# Comparing nanobody variants against a PqqD family protein

The target was an HPr-rel-A system PqqD family protein from Sphingomonadaceae. All structures and outcomes here were computed, so better and worse refer to predictions rather than measured affinities.

Target sequence: MTTPTYSTDFPQSCRTHPIDGMTLVFHRPSGTTHFLDSPVPEMLALLADRPMDAARLTAALCARLALREDEEARAVVEARLAELVGVGLVQAR

Starting nanobody: QLQLVESGGGLVQAGGSMRLSCAASRNFRRDNVGWHRQAPGKQRELVAKIFFNLTDYADSVKGRFTISRDNTKNTVYLQMNSLKVEDTAVYYCAATPAPGLINYWGQGTQVTVSS

A model of the two together, with the target as the first chain:
């Protein structure tokens, strides 16, 4: 069984603007606007660098944010990936 | 939907302490939650935010303010110590639950620090 590999065209598919400690993102293909805050901008940056599955993304994110790599961190990453796929900012393959 | 209710604001003398509460209508342990403030005639600014055990603070409040969370009560707190007149503002709680959802804001609570 293979786990999904996630990828993104962020930031080239988006216009971004810092606001109030968050990132405002206009996603051109869908015409939608999102307010993003940690851990989502960090996840997008990691996926923009290279595609990864959820396990590798969790390890990379936790290293970047100095979080303990545990089951709760994995659950957050998986939930955010599902949300990002649902709005089209991330693709699953 | 998420509803946020701030409480704990009021009048306090400079050098005093105050704790603000932001109670949520549902579990928000996976959300990035922040306190923001807006003084008269100024732009709203981030004061503190919390995600998991990660906290971040505006430079102007570091060492004086502490953000914390009690997931059993679905509540985020802002402990404000060594208050200054410059801390006078309306304080807002905000949560960023997920991409594609609207950020949720409370109605705000007034904090007034008298000299």
């Amino acid at each position: 069984m293979t786990t999904p590999t996630y990828s993104t065209d962020f930031p080239q598919s988006c216009r971004t603007h810092p606001i109030d400690g968050m990132t405002l993102v206009f996603h051109r293909p869908s015409g939608t606007t999102h307010f993003l805050d940690s851990p989502v901008p960090e996840m997008l940056a990691l996926l923009a660098d290279r595609p990864m599955d959820a396990a590798r993304l969790t390890a990379a994110l936790c290293a970047r944010l100095a979080l303990r790599e545990d089951e709760e961190a994995r659950a957050v990453v998986e939930a955010r990936l599902a949300e990002l796929v649902g709005v089209g900012l991330v693709q699953a393959r | 939907q998420l509803q946020l209710v701030e409480s704990g604001g009021g009048l306090v003398q400079a050098g005093g302490s105050m704790r603000l509460s932001c109670a949520a209508s549902r579990n928000f342990r996976r959300d990035n939650v922040g306190w923001h403030r807006q003084a008269p005639g100024k732009q709203r600014e981030l004061v503190a935010k919390i995600f998991f055990n990660l906290t971040d603070y505006a430079d102007s409040v570091k060492g004086r303010f502490t953000i914390s969370r009690d997931n059993t009560k679905n509540t985020v707190y802002l402990q404000m110590n060594s208050l200054k007149v410059e801390d006078t503002a309306v304080y807002y709680c905000a949560a960023t639950p997920a991409p594609g959802l609207i950020n949720y804001w409370g109605q705000g609570t007034q904090v007034t620090v008298s000299s």

Residues are numbered sequentially along each chain, without an antibody numbering scheme.

The starting design used all three binding loops and part of its framework. CDR1 and CDR2 lay against the target helix carrying Glu72 and Val76, with CDR2 also covering the target's Pro39, Leu65 and Leu67. CDR3 reached the target's Val40, Glu83 and Leu84. Binder residues Asn32 and Lys49 met the target loop around Asp37, while framework residues His36 and Arg44 held the target's Asp20. Each mutant was made from, and compared with, the best design so far, called the parent sequence.

1. R30K replaced a CDR1 arginine that rested on the target's Val76 and made a backbone hydrogen bond to its Arg80. The mutant scored far below the parent sequence and had no reliable pose. Lysine keeps the positive charge, so arginine's longer reach or flat guanidinium group probably mattered.

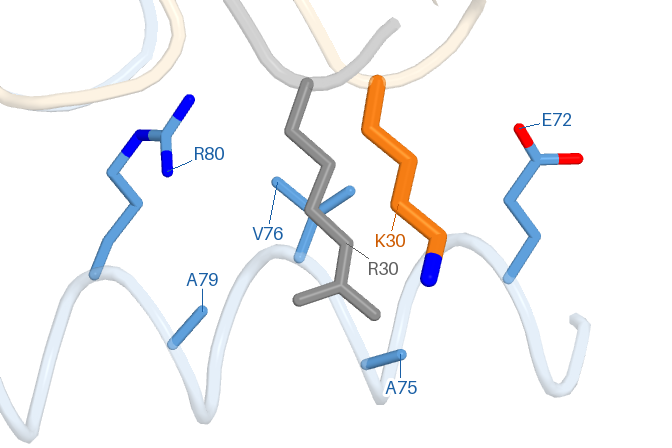
R30K near target Glu72, Val76 and Arg80, with the old side chain in gray, the new one in orange and target residues in blue. Dashes in these pictures mark polar contacts in a single prediction; a bond that most other predictions lack is treated as absent in the text.

2. R30L/T96F changed the same arginine along with CDR3's Thr96, which lay against the target's Asp37. Computed binding went down sharply, leaving no trustworthy placement. Losing the arginine or putting a bulky, nonpolar ring beside an aspartate could each have been responsible.

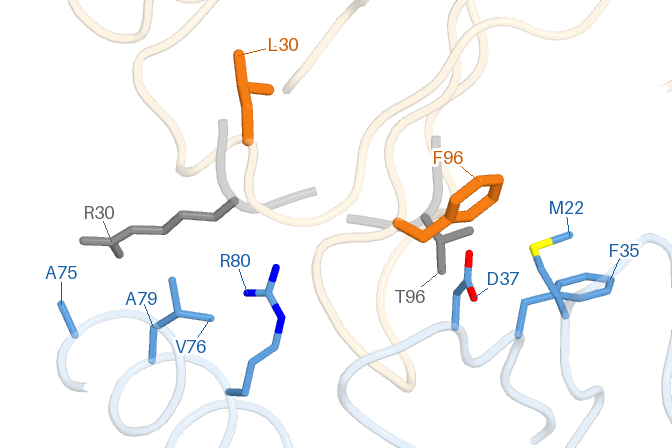
R30L/T96F with target Met22, Asp37, Val76 and Arg80.

3. N32Y/F51T altered Asn32 in CDR1, which touched target Asp37 and hydrogen-bonded to the backbone of target Ser38, and Phe51 in CDR2, which covered target Pro39 and Val76. Predicted binding was much weaker, and the pose was uncertain. Tyrosine may have crowded a small polar site, while threonine may have left a hydrophobic patch uncovered.

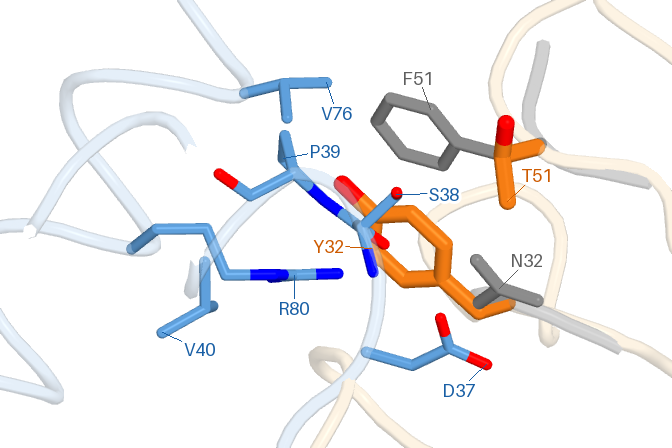
N32Y/F51T laid onto the earlier design's pose, with target Asp37, Ser38, Pro39 and Val76.

4. L54Y exchanged a CDR2 leucine that sat against the target's Leu65 and Leu67. This mutant scored far above the parent sequence and took its place. Tyr54 kept only the Leu65 contact, but other binder residues shifted: Phe51 reached target Leu65, and Asn32 and Lys49 gained hydrogen bonds to target Asp37 and Ser38, respectively. Some contacts with target Gly21, Leu36 and Glu83 were lost. The larger ring may have helped by reseating the interface.

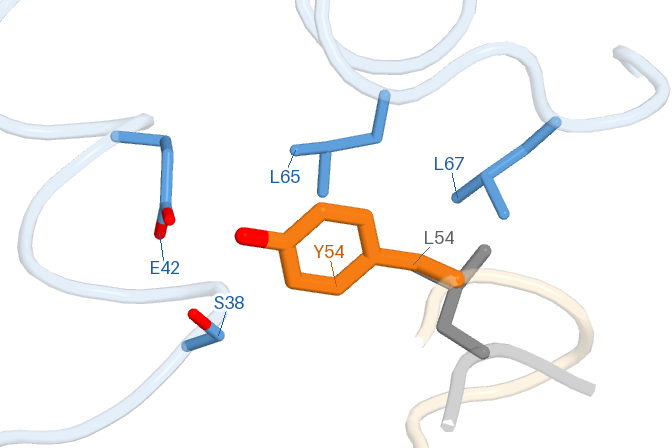
L54Y with target Ser38, Glu42, Leu65 and Leu67.

5. N32H/A98H put histidines in place of Asn32, now hydrogen-bonded to target Asp37 and Ser38, and CDR3's Ala98, which only grazed target Arg80 and Glu83. Computed binding fell steeply, and no dependable pose emerged. A ring at position 32 may be unable to reproduce asparagine's hydrogen bonds, though His98 could also have hurt.

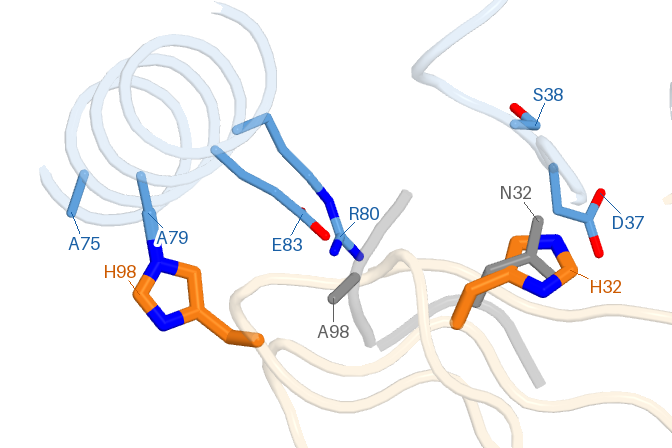
N32H/A98H with target Asp37, Ser38, Arg80 and Glu83.

6. P99S removed a CDR3 proline nestled against the target's Val40, Glu83 and Leu84. Predicted binding was weaker. Ser99 made only glancing contact with target Ala79, Arg80 and Glu83, suggesting that proline had supplied useful nonpolar surface, loop stiffness or both.

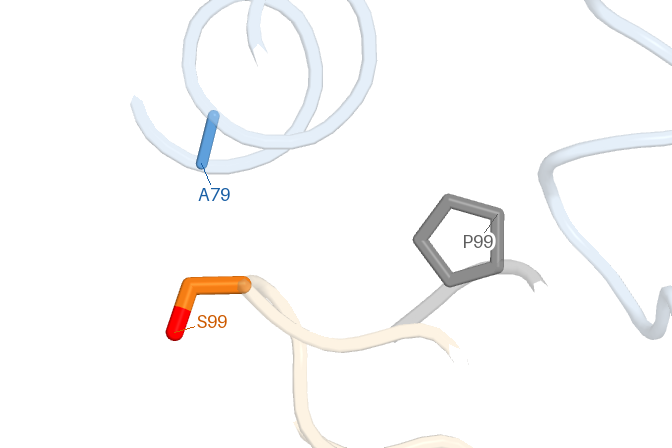
P99S near target Ala79, with the old binder laid onto the new pose.

7. R30Y replaced Arg30, which in this parent sequence formed a salt bridge with target Glu72 while lying on target Val76. The mutant scored far lower and could not be placed with confidence. Tyrosine offers bulk, but presumably could not stand in for a flexible chain with a charged tip.

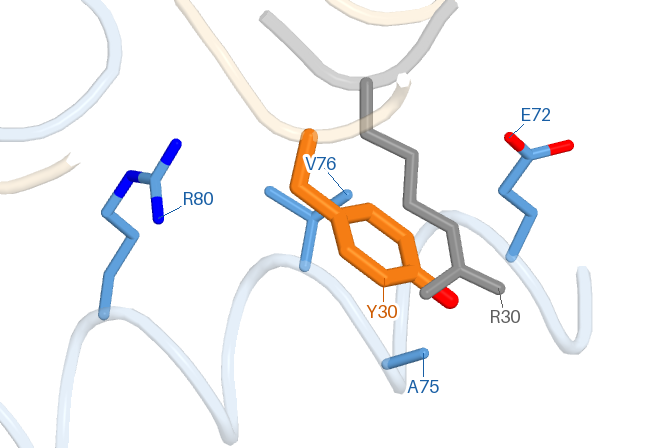
R30Y with target Glu72, Ala75, Val76 and Arg80.

8. F52I/T96E changed CDR2's Phe52, which contacted target Leu67, Glu72, Ala73 and Val76, and Thr96, now only brushing target Asp37 and Arg80. Computed binding went down a long way, with no convincing pose. Isoleucine may have covered too little of the ring's site, and glutamate may have been repelled by target Asp37.

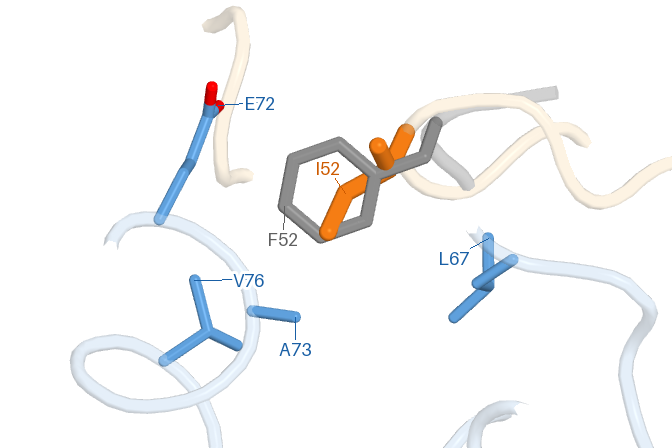
F52I with target Leu67, Glu72, Ala73 and Val76.

9. T96W/P97E replaced the lightly engaged Thr96 and its CDR3 neighbor Pro97, whose backbone hydrogen-bonded to target Arg80. Predicted binding was far weaker. Trp96 reached the target's Met22, but Glu97 found no lasting partner. The new hydrophobic contact apparently did not make up for other costs, perhaps a change in loop shape.

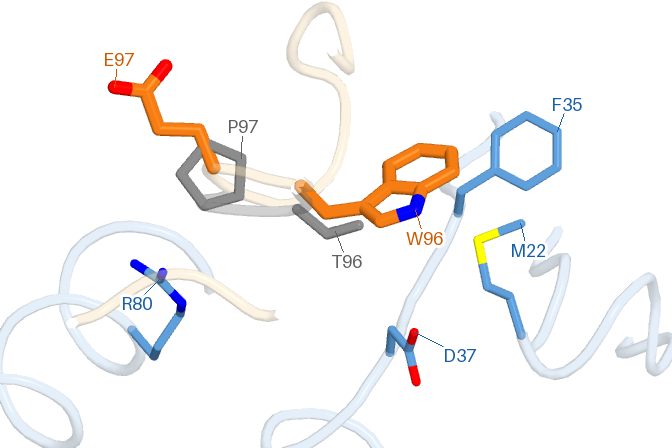
T96W/P97E with target Met22, Phe35, Asp37 and Arg80.

10. N53S/N103Y changed two marginal asparagines: Asn53 in CDR2 skimmed target Leu67, and Asn103 in CDR3 skimmed target Met22. Computed binding went up, and both replacements joined the parent sequence. Ser53 stayed peripheral, whereas Tyr103 lay against target Met22 and Asp37 and hydrogen-bonded to the latter. A ring with a hydroxyl suits such a mixed surface, although neither replacement was tested alone.

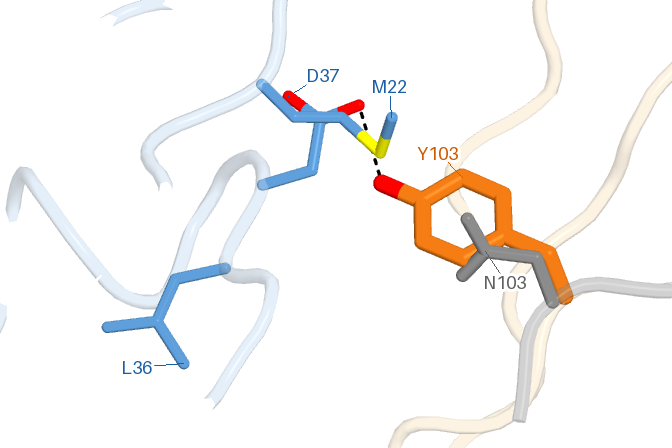
N103Y with target Met22, Leu36 and Asp37.

11. R30L/L101Q took Arg30 away from target Glu72 and Val76, and CDR3's Leu101 away from target Leu36. The mutant scored far below the parent sequence, and its pose was unresolved. Leucine cannot form a salt bridge and glutamine is a poorer partner for a nonpolar side chain, so both may have contributed.

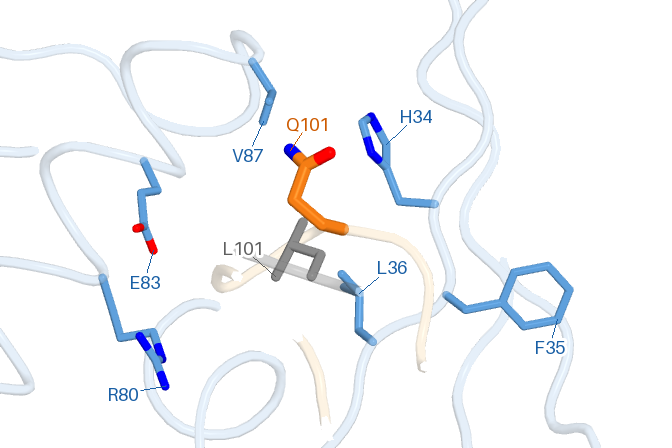
L101Q with target His34, Leu36, Glu83 and Val87.

12. G100T added a side chain to a CDR3 glycine whose backbone hydrogen-bonded to target Arg80 and Glu83. Predicted binding was essentially unchanged, and the parent sequence was kept. Thr100 had no consistent target contact, while the binder's Asn32 gained packing against target Asp37. The loss and gain may have balanced.

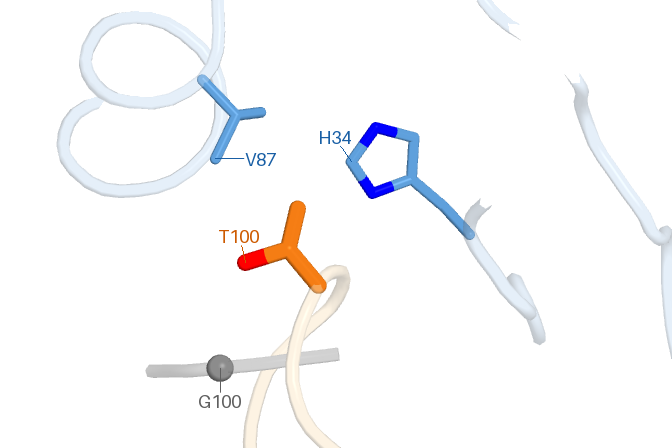
G100T near target His34 and Val87, with the old binder laid onto the new pose.

13. F28I/G100T paired that same glycine replacement with a change at CDR1's Phe28, which had no persistent contact with the target. The pair scored above the parent sequence and was carried forward. Ile28 also stayed clear of the target, and Thr100 retained the backbone bonds to target Arg80 and Glu83. Since G100T alone was neutral, F28I seems to have made the difference, at least alongside Thr100. The contacts do not explain how.

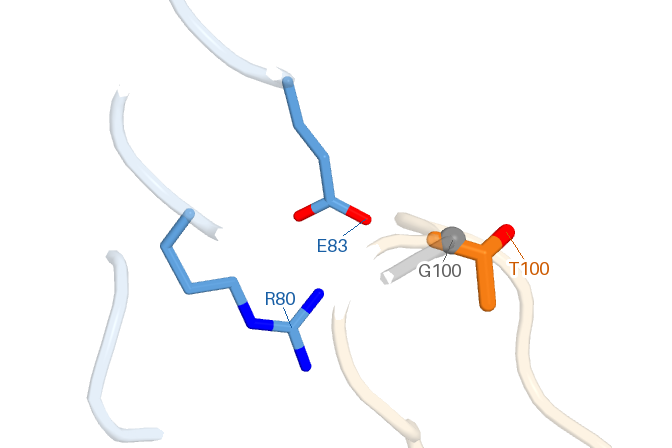
G100T with target Arg80 and Glu83.

14. R30V/L101V shortened Arg30, still on target Glu72 and Val76, and Leu101, which now touched target Glu83 and Val87 and made a backbone hydrogen bond to that glutamate. Computed binding dropped heavily, without a credible pose. Valine may have been too short, or branched too near the backbone, at either site.

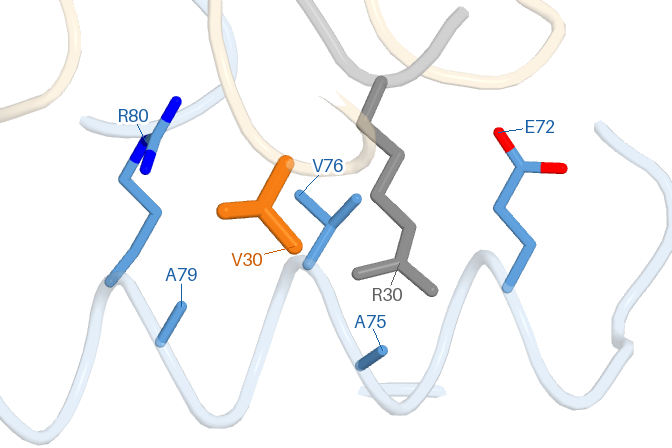
R30V with target Glu72, Val76 and Arg80.

15. R30A trimmed the arginine on target Glu72 and Val76 to a methyl group. Predicted binding was weaker. Ala30 lost the salt bridge and scarcely reached Val76, which probably explains the decline. The penalty was milder than for lysine or tyrosine, but those were tested in earlier parent sequences.

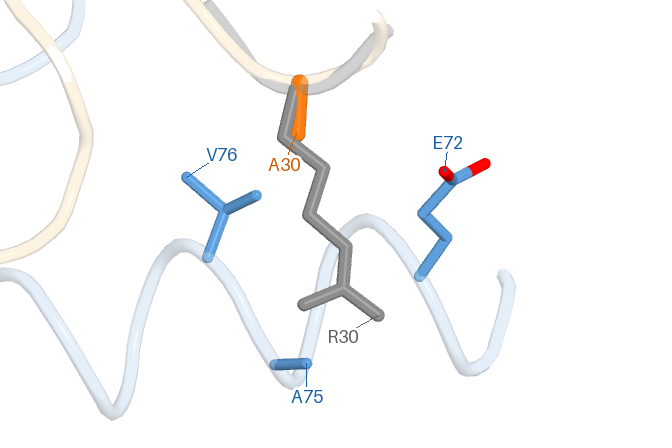
R30A with target Glu72, Ala75 and Val76.

16. N32H/P97F replaced Asn32, hydrogen-bonded to target Asp37 and Ser38, and Pro97, now in only faint contact with target Arg80 and Glu83. The mutant scored far below the parent sequence, with no reliable placement. This again fitted a poor tolerance for rings at position 32, but losing the proline could also have disturbed CDR3.

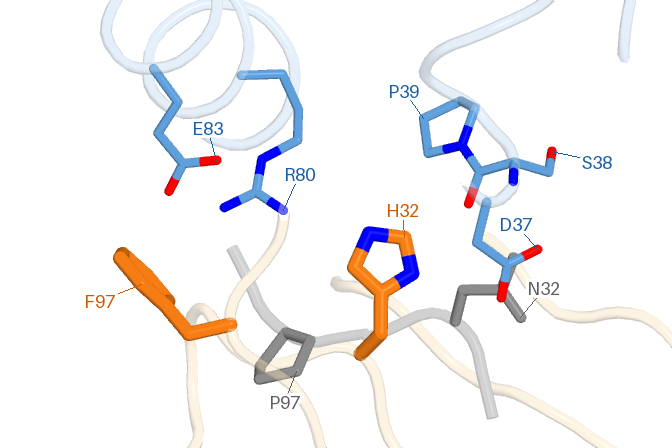
N32H/P97F with target Asp37, Ser38, Arg80 and Glu83.

17. K49N changed a CDR2 lysine that formed a salt bridge with target Asp37 and a hydrogen bond with target Ser38. Computed binding went down sharply. Asn49 made no stable contact, the binder's Asn32 traded its hydrogen bond to Asp37 for simple packing, and framework His36 let go of target Asp20. The long, charged lysine seems to have supported a wider polar network.

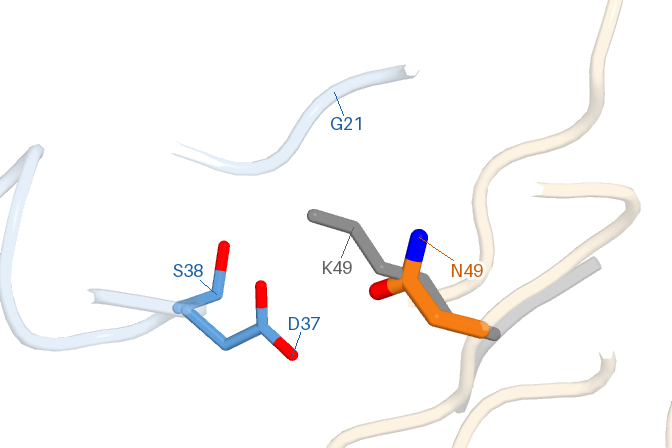
K49N with target Gly21, Asp37 and Ser38.

The best design overall was mutant 13, which carried F28I/N53S/L54Y/G100T/N103Y. Its predicted binding was far stronger than the starting design's, and its interface was modelled with confidence.

Final sequence: QLQLVESGGGLVQAGGSMRLSCAASRNIRRDNVGWHRQAPGKQRELVAKIFFSYTDYADSVKGRFTISRDNTKNTVYLQMNSLKVEDTAVYYCAATPAPTLIYYWGQGTQVTVSS

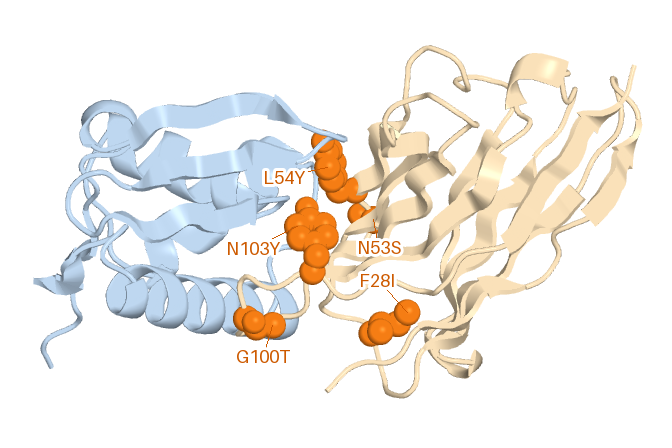
The final complex, with the target in pale blue, the binder in pale orange and side chains that differ from the start as orange spheres.

Against this target, the predictions favor a binder that meets the acidic residues with positive charges and hydrogen bonds. Binder Arg29 and Arg30 pair with target Glu72, Lys49 and Asn32 hold the target's Asp37 and Ser38, and framework His36 and Arg44 engage target Asp20. Of these, Arg30 and Lys49 have the direct support of single replacements.

They also favor aromatic side chains at binder positions 51, 52 and 54, over the nonpolar patch formed by target Pro39, Leu65, Leu67 and Val76. In CDR3, the preferred design keeps Pro99, offers backbone hydrogen bonds to target Arg80 and Glu83, rests Leu101 on target Val87, and places Tyr103 against target Met22, Phe35 and Asp37. Away from the contacts, isoleucine is favored at binder position 28 when Thr100 is present.

The predictions argue against replacing the binder's Arg30, even with lysine, and against putting short polar residues in place of its Lys49 or Pro99. Rings at position 32, smaller side chains at 51 or 52, and bulky or acidic residues at 96 and 97 also look best avoided, though these were only tested alongside other replacements.